A proline on a short helix sat at the heart of the site on the target, a bacterial ACT domain-containing protein. The starting design, a 90-residue minibinder, leaned its own helix against that proline and ran its second strand alongside a nearby target strand.

Target sequence: MPDPIPAVPARVAGSRDRTAPMASHANYRETIREVIRASGFAVDPGVYVYARVREVRHAEQHLMVIRDPDETTVVTAIGNLPLLGEHEANPERWRLINIRCGKPFYCVGFVATIADALAREGIDIVITSAFTNDLVLVMEKDLGRSVAVLEGIGFGRRGPGPV

Starting binder: KYKLLLGKKEGDIIKYKESDEPIDLNKKGPKFLFFYKDKDGKEGRKKFDTIKEGLDFLNKNNYLFLASLEVDEDDEIDDEELAKELDEDE

Predicted structure:
Amino acid sequence: MPDPIPAVPARVAGSRDRTAPMASHANYRETIREVIRASGFAVDPGVYVYARVREVRHAEQHLMVIRDPDETTVVTAIGNLPLLGEHEANPERWRLINIRCGKPFYCVGFVATIADALAREGIDIVITSAFTNDLVLVMEKDLGRSVAVLEGIGFGRRGPGPV
Amino acid sequence: KYKLLLGKKEGDIIKYKESDEPIDLNKKGPKFLFFYKDKDGKEGRKKFDTIKEGLDFLNKNNYLFLASLEVDEDDEIDDEELAKELDEDE
Repeated sequence: MPDPIPAVPARVAGSRDRTAPMASHANYRETIREVIRASGFAVDPGVYVYARVREVRHAEQHLMVIRDPDETTVVTAIGNLPLLGEHEANPERWRLINIRCGKPFYCVGFVATIADALAREGIDIVITSAFTNDLVLVMEKDLGRSVAVLEGIGFGRRGPGPV
Repeated sequence: KYKLLLGKKEGDIIKYKESDEPIDLNKKGPKFLFFYKDKDGKEGRKKFDTIKEGLDFLNKNNYLFLASLEVDEDDEIDDEELAKELDEDE
């Protein structure tokens, strides 16, 4: 075992670290812009509602089922409310923007960038990640401005459906 | 035989009365008469062959479900009589 202790100067060679941080800083900003340019979104045509339920019925028909220690929440298209059985529905009406992150496949700050851009315009959001896409919910009154914000920071708008 | 789903608003919360029977999304006939509100709050009605078709219609238009009745294909329901039936279920 000729080198059991990593040579700190060789591993963290100051010239490479100093050069890499400066180049990484510039490339990091360009990488985020490039990820956004390669990313897109589609506006779901549905209107979504939050409901509280005692049991989940027809789970396959809903956008989200959320179980926490206090309650079970279903987020579903407004026309699906009769499927829930007894429930309490909130009056707010949400629109879904489905965002697909481009390359690189994962980028630190991607969700934060989306949230910050919308917040700077005073737009309330809910944001979460599914297996592949990020789901952004905005109030129906805010949909047009939300689309303009996303396009303004570089996202491409896509039609419904996969990539 | 009639199956009725009712919505009721309590403050800012909308509550729906649970149906006594399980909903079969592909159940056919008799007809299902759906009552709904559009985005402007105007009420409408339409008949469908299945519950699923009625829900698809609501979701295509983002309409709010108010009630549904199982009716025969030839049934004619007076608007005034139906409004009384919906109110009485409260």

That proline, target P82, met binder L55 and F65, while binder I14 hydrogen-bonded backbone to backbone with target A89. All structures and binding changes here were computed, and none was measured at the bench. Each candidate made swaps in the working design, the best binder up to that point.

## Candidate 1: E18D+F65Q

Binder E18 formed a salt bridge with target R57, close to the like charge of target E86, and binder F65 rested on target P82. The predicted outcome of E18D+F65Q for engagement of the target was a loss. No reliable pose emerged. Aspartate may have been too short for the bridge, or glutamine too polar for the proline ring.

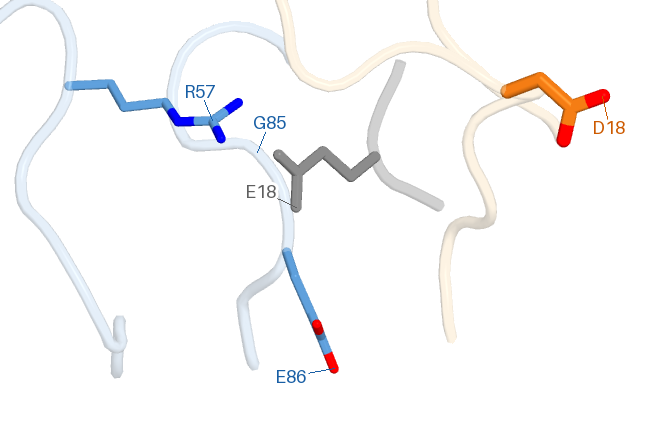
E18D laid onto the earlier pose, with the old side chain gray, the new one orange, and target R57, G85 and E86 blue. These views use one predicted model apiece and draw its polar contacts as dashes; the text follows the consensus of the predictions, so the two can differ.

## Candidate 2: E18S+L25F

Binder E18 paired with target R57, and L25, in a binder loop, touched target Q61. With E18S+L25F, the binder was predicted to hold the target more loosely. Its placement was uncertain, but loss of the salt bridge or extra bulk in the loop could have been responsible.

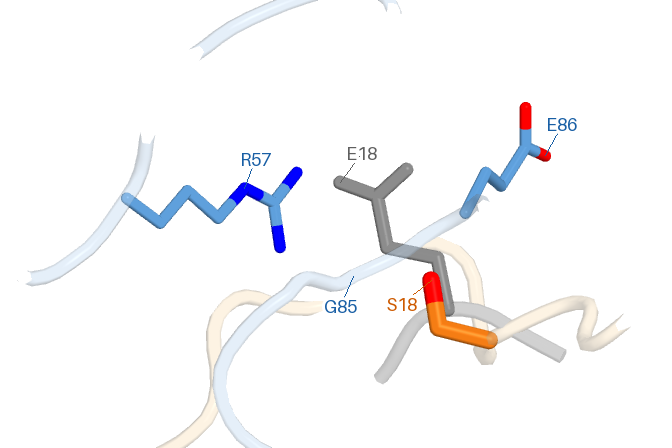
E18S beside target R57, G85 and E86.

## Candidate 3: E18Y+N59L

Besides the bridging E18, this pair replaced N59 on the binder helix, which lay against target G79 and hydrogen-bonded to its backbone and to target N80. The E18Y+N59L change hurt predicted binding badly. The pose was unresolved. Leucine's side chain cannot hydrogen-bond and tyrosine carries no charge, so both polar attachments probably suffered.

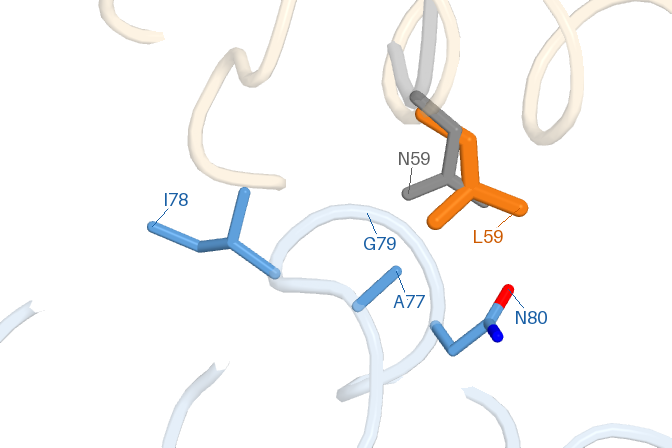
N59L laid onto the earlier pose, near target G79 and N80.

## Candidate 4: Y16H+N62M

Binder Y16 nestled against target L81 and H87. Binder N62, in a loop, touched target G46 and V47 and hydrogen-bonded to the backbone of P45 and V47. The computed outcome of Y16H+N62M was a large loss of engagement, with no dependable pose. Histidine offers less packing surface and methionine lacks the amide, and either could have mattered.

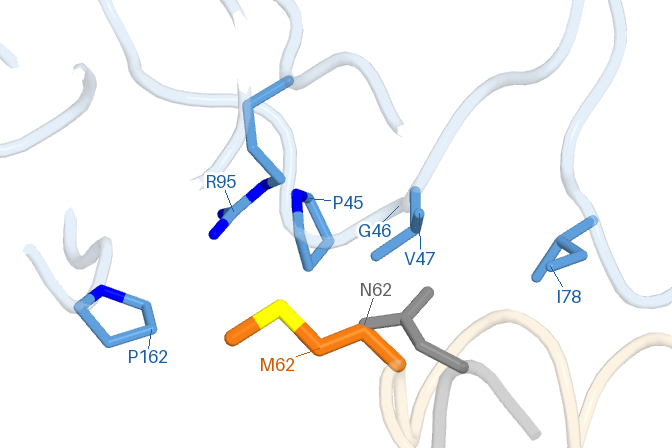
N62M near target P45, G46 and V47.

## Candidate 5: G41D+I77V

Neither G41, in the binder's fourth strand, nor I77, in a binder loop, kept steady contact with the target. With G41D+I77V, the binder was predicted to bind more tightly, and it became the working design. The new residues also stayed off the interface, although binder L25 now reached target H58. The contacts did not explain how these swaps helped.

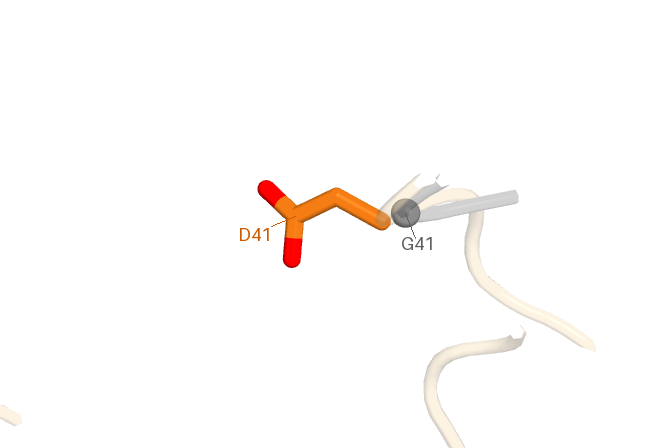
G41D, with no target residue close enough to draw.

## Candidate 6: Y16E+P22V+I23F+L55A

Binder Y16 lay against target L81, H87 and A89, sharing a backbone hydrogen bond with H87. Binder P22 grazed target R57, while binder I23 and L55 covered target P82 and L83. The combined change sharply hurt modelled binding. No trustworthy pose remained. A charge in place of the aromatic ring, or a much smaller side chain at the target helix, plausibly undermined nonpolar packing.

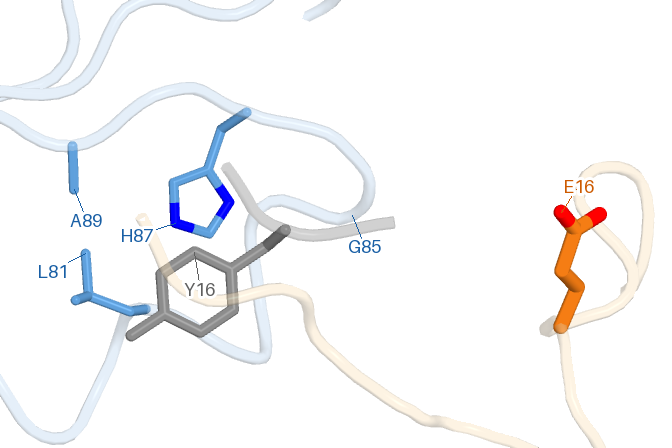
Y16E laid onto the earlier pose, among target L81, H87 and A89.

## Candidate 7: I13T+N59E

Binder I13 leaned on target E88, and binder N59 hydrogen-bonded to target G79 and N80. For predicted engagement, the outcome of I13T+N59E was a loss. The new contacts were uncertain. Threonine may have offered too little nonpolar surface, and charged glutamate cannot donate side-chain hydrogen bonds as asparagine does.

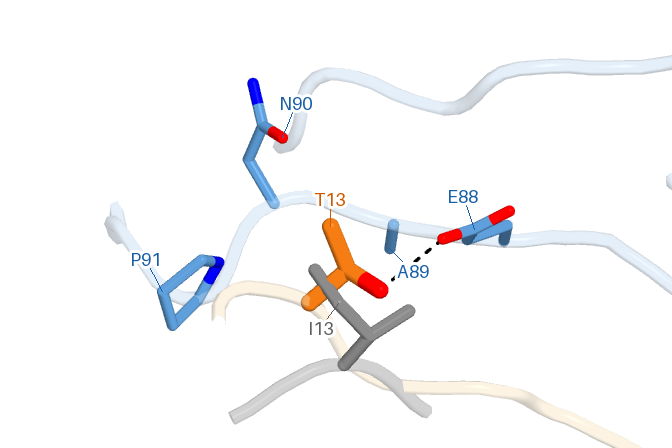
I13T alongside target E88, A89, N90 and P91.

## Candidate 8: I14V+F65I

Binder I14 paired with the backbone of target A89, and binder F65 sat on target P82. With I14V+F65I, the binder was expected to bind far more loosely, and it could not be placed reliably. Since valine can make the same backbone bond, loss of the aromatic face on the proline was a plausible cause, consistent with candidate 1 but not isolated.

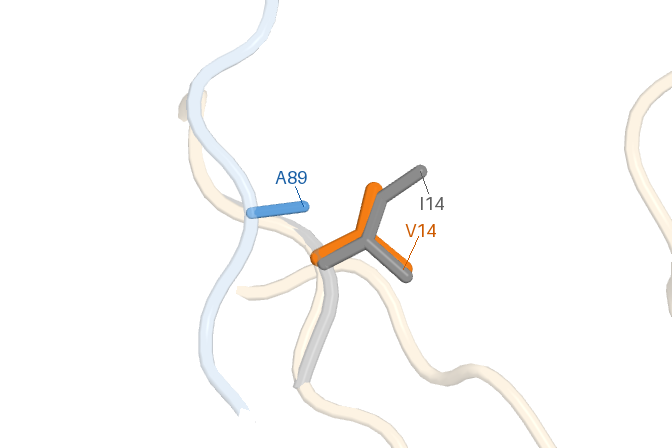
I14V opposite target A89.

## Candidate 9: I23F+F65Y

Binder I23 touched target P82 and L83 from a loop, and binder F65 also met P82. The I23F+F65Y change was about neutral for predicted binding, so the working design stood. Both new rings kept those partners. Binder L5 gained target L81 and H87, and binder I14 gained target P91, but binder Y16 lost target L81 and binder L55 lost target P82. Set beside the glutamine and isoleucine variants, this suggested that position 65 preferred an aromatic ring.

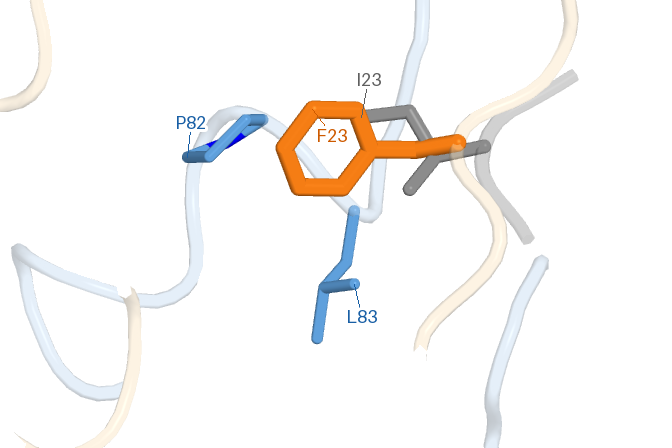
I23F next to target P82 and L83.

## Candidate 10: D12N+L55I

Binder D12, in a loop, touched target P91, and binder L55 covered target P82 and L83. The outcome of D12N+L55I for modelled engagement was an improvement, and both swaps were carried forward.

Binder N12 only brushed target N90 and P91, while I55 kept the leucine's partners. Binder E18 gained packing and a backbone hydrogen bond with target E86, despite their like charges. Binder L25 lost target H58 and L83, and binder N62 lost its bond to target P45. A small reseating of the strand may have helped, though neither swap could be credited alone.

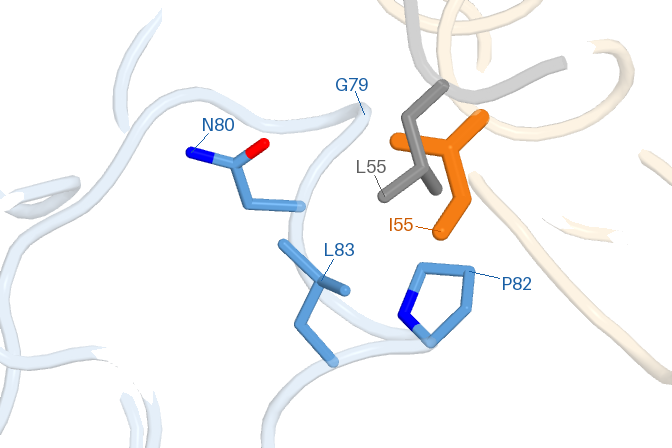
L55I facing target G79, N80, P82 and L83.

## Candidate 11: Y2K+N26Y+K37L+E90D

Binder Y2 grazed target P82 and binder K37 grazed target R93, while binder N26 and E90 had no lasting contact. With these swaps, the binder was predicted to hold the target more tightly, and it became the working design. Of the new residues, only L37 touched the target, still faintly at R93. Binder L25 regained target L83, and binder E18 eased away from target E86. Reduced charge repulsion was a possible, indirect explanation.

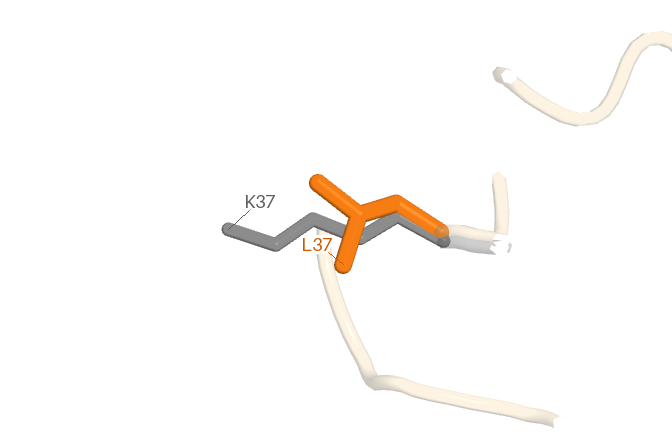
K37L, with no target residue near enough to be shown.

## Candidate 12: E43Q+L58I

Binder E43, in the fourth strand, had no steady partner, whereas L58 on the binder helix pressed against target G79. The E43Q+L58I change greatly hurt computed binding. No clear pose was found. Glycine allows close approach, and isoleucine's branch near the backbone may have fitted that spot poorly, although E43Q could have contributed.

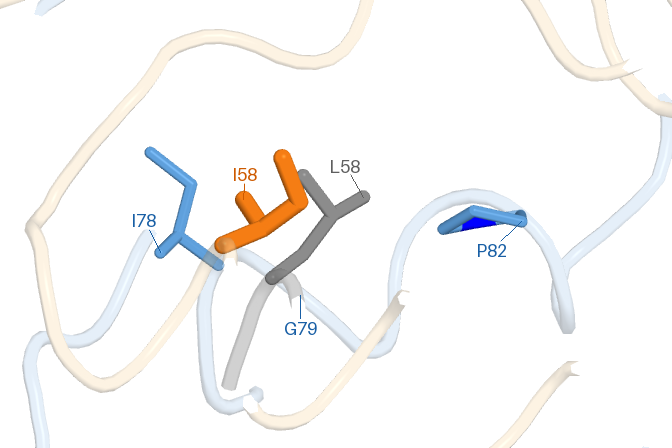
L58I near target I78, G79 and P82.

## Candidate 13: I13W+I14N+L37E+L64I

Binder I13 and I14 lined target E88 and A89, binder L37 skimmed target R93, and binder L64 met target I78. The predicted outcome for engagement was a large loss. Without a reliable pose, the cause stayed open. A bulky tryptophan beside asparagine, a poor strand former, might have disturbed the strand pairing.

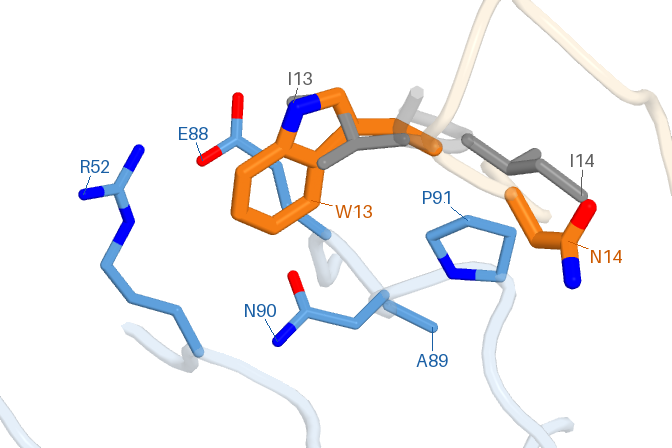
I13W and I14N along target E88, A89, N90 and P91.

## Candidate 14: K15D+L58A

Binder K15 lay against target E88, and binder L58 against target G79. With K15D+L58A, the binder was predicted to bind much more loosely, and its position was unresolved. Aspartate probably faced repulsion from the target glutamate, while alanine may have left a gap between the helices.

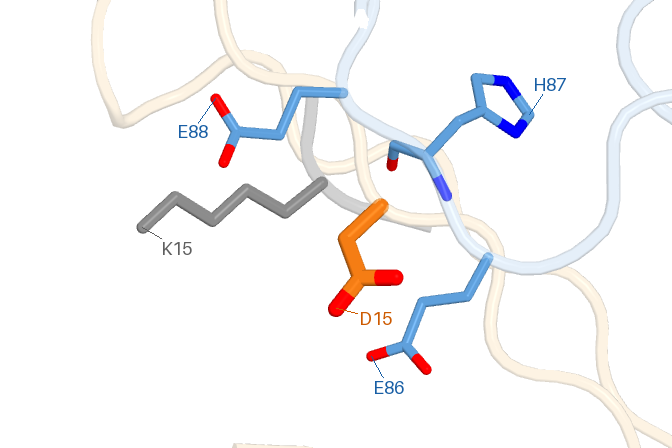
K15D laid onto the earlier pose, beside target E86, H87 and E88.

## Candidate 15: Y16L+N59T

Binder Y16 contacted target L81, H87 and A89, and binder N59 bonded to target G79 and N80. The Y16L+N59T change severely hurt predicted binding, leaving no credible pose. Leucine lacks the flat ring and threonine the amide's reach, so being merely nonpolar at 16 and polar at 59 was apparently not enough.

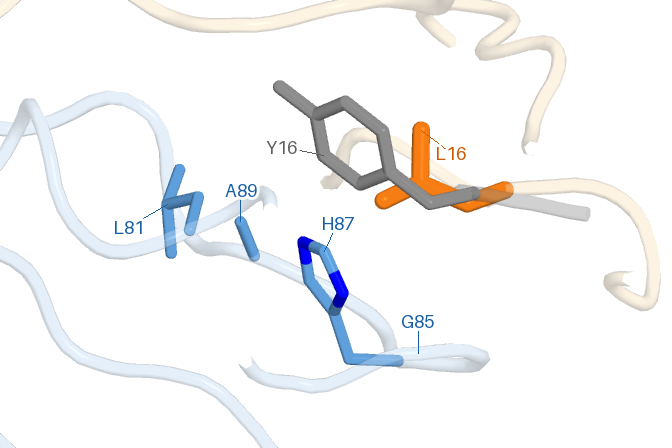
Y16L among target L81, G85, H87 and A89.

## Candidate 16: I23P+D78T

By now binder I23 only brushed target P82, and binder D78, also in a loop, had no steady contact. The computed outcome of I23P+D78T was improved engagement, and the pair was kept. Neither new residue held a target contact, but binder L58 now reached target P82. Proline may have stiffened its loop usefully, though the contacts did not establish a cause.

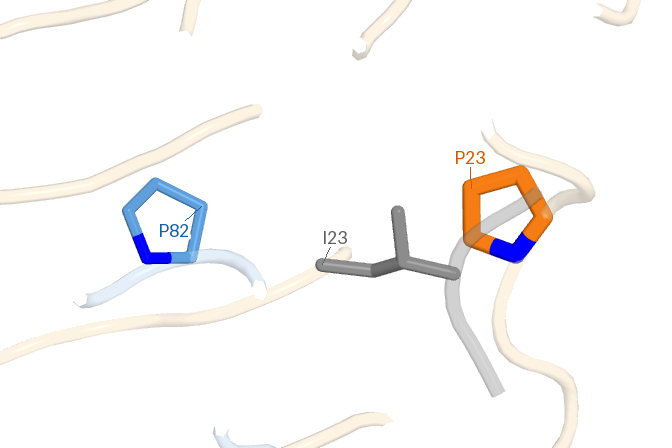
I23P near target P82.

## Candidate 17: I55V+N59F

Binder I55 covered target P82 and L83, one helical turn from binder N59 and its bonds to target G79 and N80. With I55V+N59F, the binder was expected to hold the target far more loosely. V55 kept the same partners, but F59 gave up the hydrogen bonds and rested on target A77. Binder I13, P22 and F34 gained contacts with target N90, R57 and P82, respectively. The added packing apparently could not replace the amide's bonds, though the smaller valine may also have cost something.

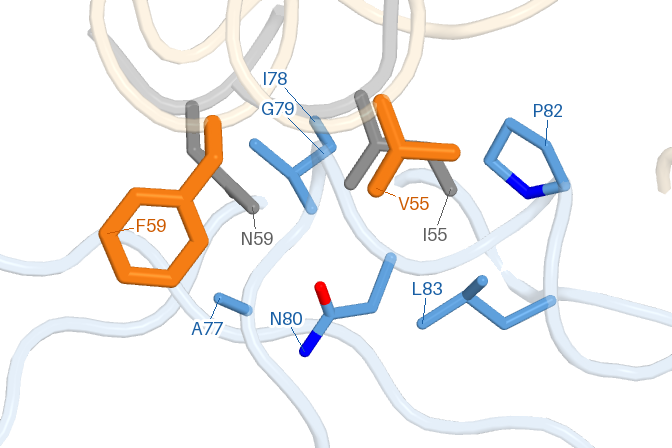
I55V and N59F facing target A77, G79, N80, P82 and L83.

## Candidate 18: N12D+E18Y+L25A+L58M

Binder N12 grazed target N90 and P91, and binder E18 bridged to target R57 while touching G85. Binder L25 met target H58 and L83, and binder L58 met target G79 and P82. The combined change hurt modelled binding greatly.

D12 kept the faint contacts. Y18 lay on target G85 and E86, with a backbone hydrogen bond to the latter, but the salt bridge was gone. A25 lost touch with the target, and M58 kept only target G79, while binder F34 picked up target P82. The missing charge pair and thinner packing were both likely contributors.

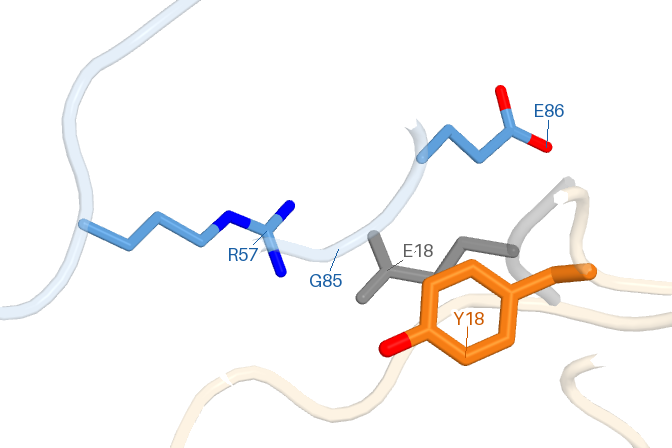
E18Y beside target R57, G85 and E86.

## What the predictions favored

Candidate 16 was the best design overall, with far better predicted binding than the start. It carried Y2K+D12N+I23P+N26Y+K37L+G41D+L55I+I77V+D78T+E90D.

Final binder: KKKLLLGKKEGNIIKYKESDEPPDLYKKGPKFLFFYLDKDDKEGRKKFDTIKEGIDFLNKNNYLFLASLEVDEDDEVTDEELAKELDEDD

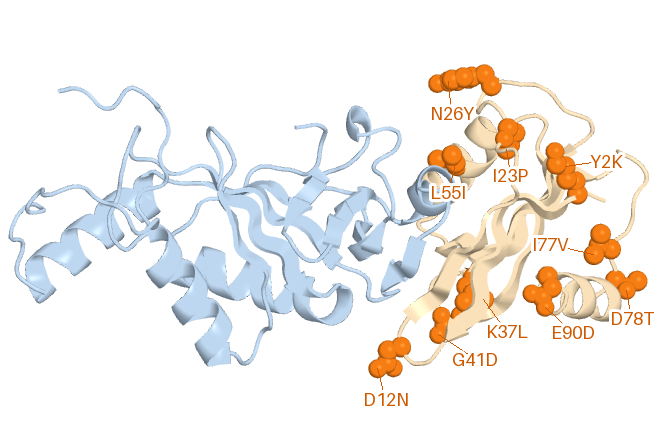
The final complex, with the target pale blue, the binder pale orange, and side chains that differ from the start as orange spheres.

Its interface was modelled with confidence, and most retained swaps lay at its edge or outside it. Because swaps always came in groups, preferences at single positions remained inferences.

Around the target helix, the predictions favored closely fitted nonpolar side chains: binder I55 on target P82 and L83, binder L58 on target G79 and P82, and an aromatic ring at binder position 65 on that same proline. Binder L5, L25 and L64 extended the packing to target P82, L83 and I78, respectively. Position 59 did best as asparagine, hydrogen-bonded to target G79 and N80.

Along the target strand, they favored backbone pairing from binder I14 and Y16 to target A89 and H87, with the tyrosine against target L81. Binder I13 and K15 flanked target E88, and glutamate at binder position 18 reached target R57. Binder N62 added a contact with target V47 and a backbone hydrogen bond with target R93.

The predictions disfavored candidates that removed the aromatic ring at binder position 65, replaced Y16, E18 or N59, reshaped L58, or put an acid opposite target E88. They favored keeping that core chemistry and varying the residues around it.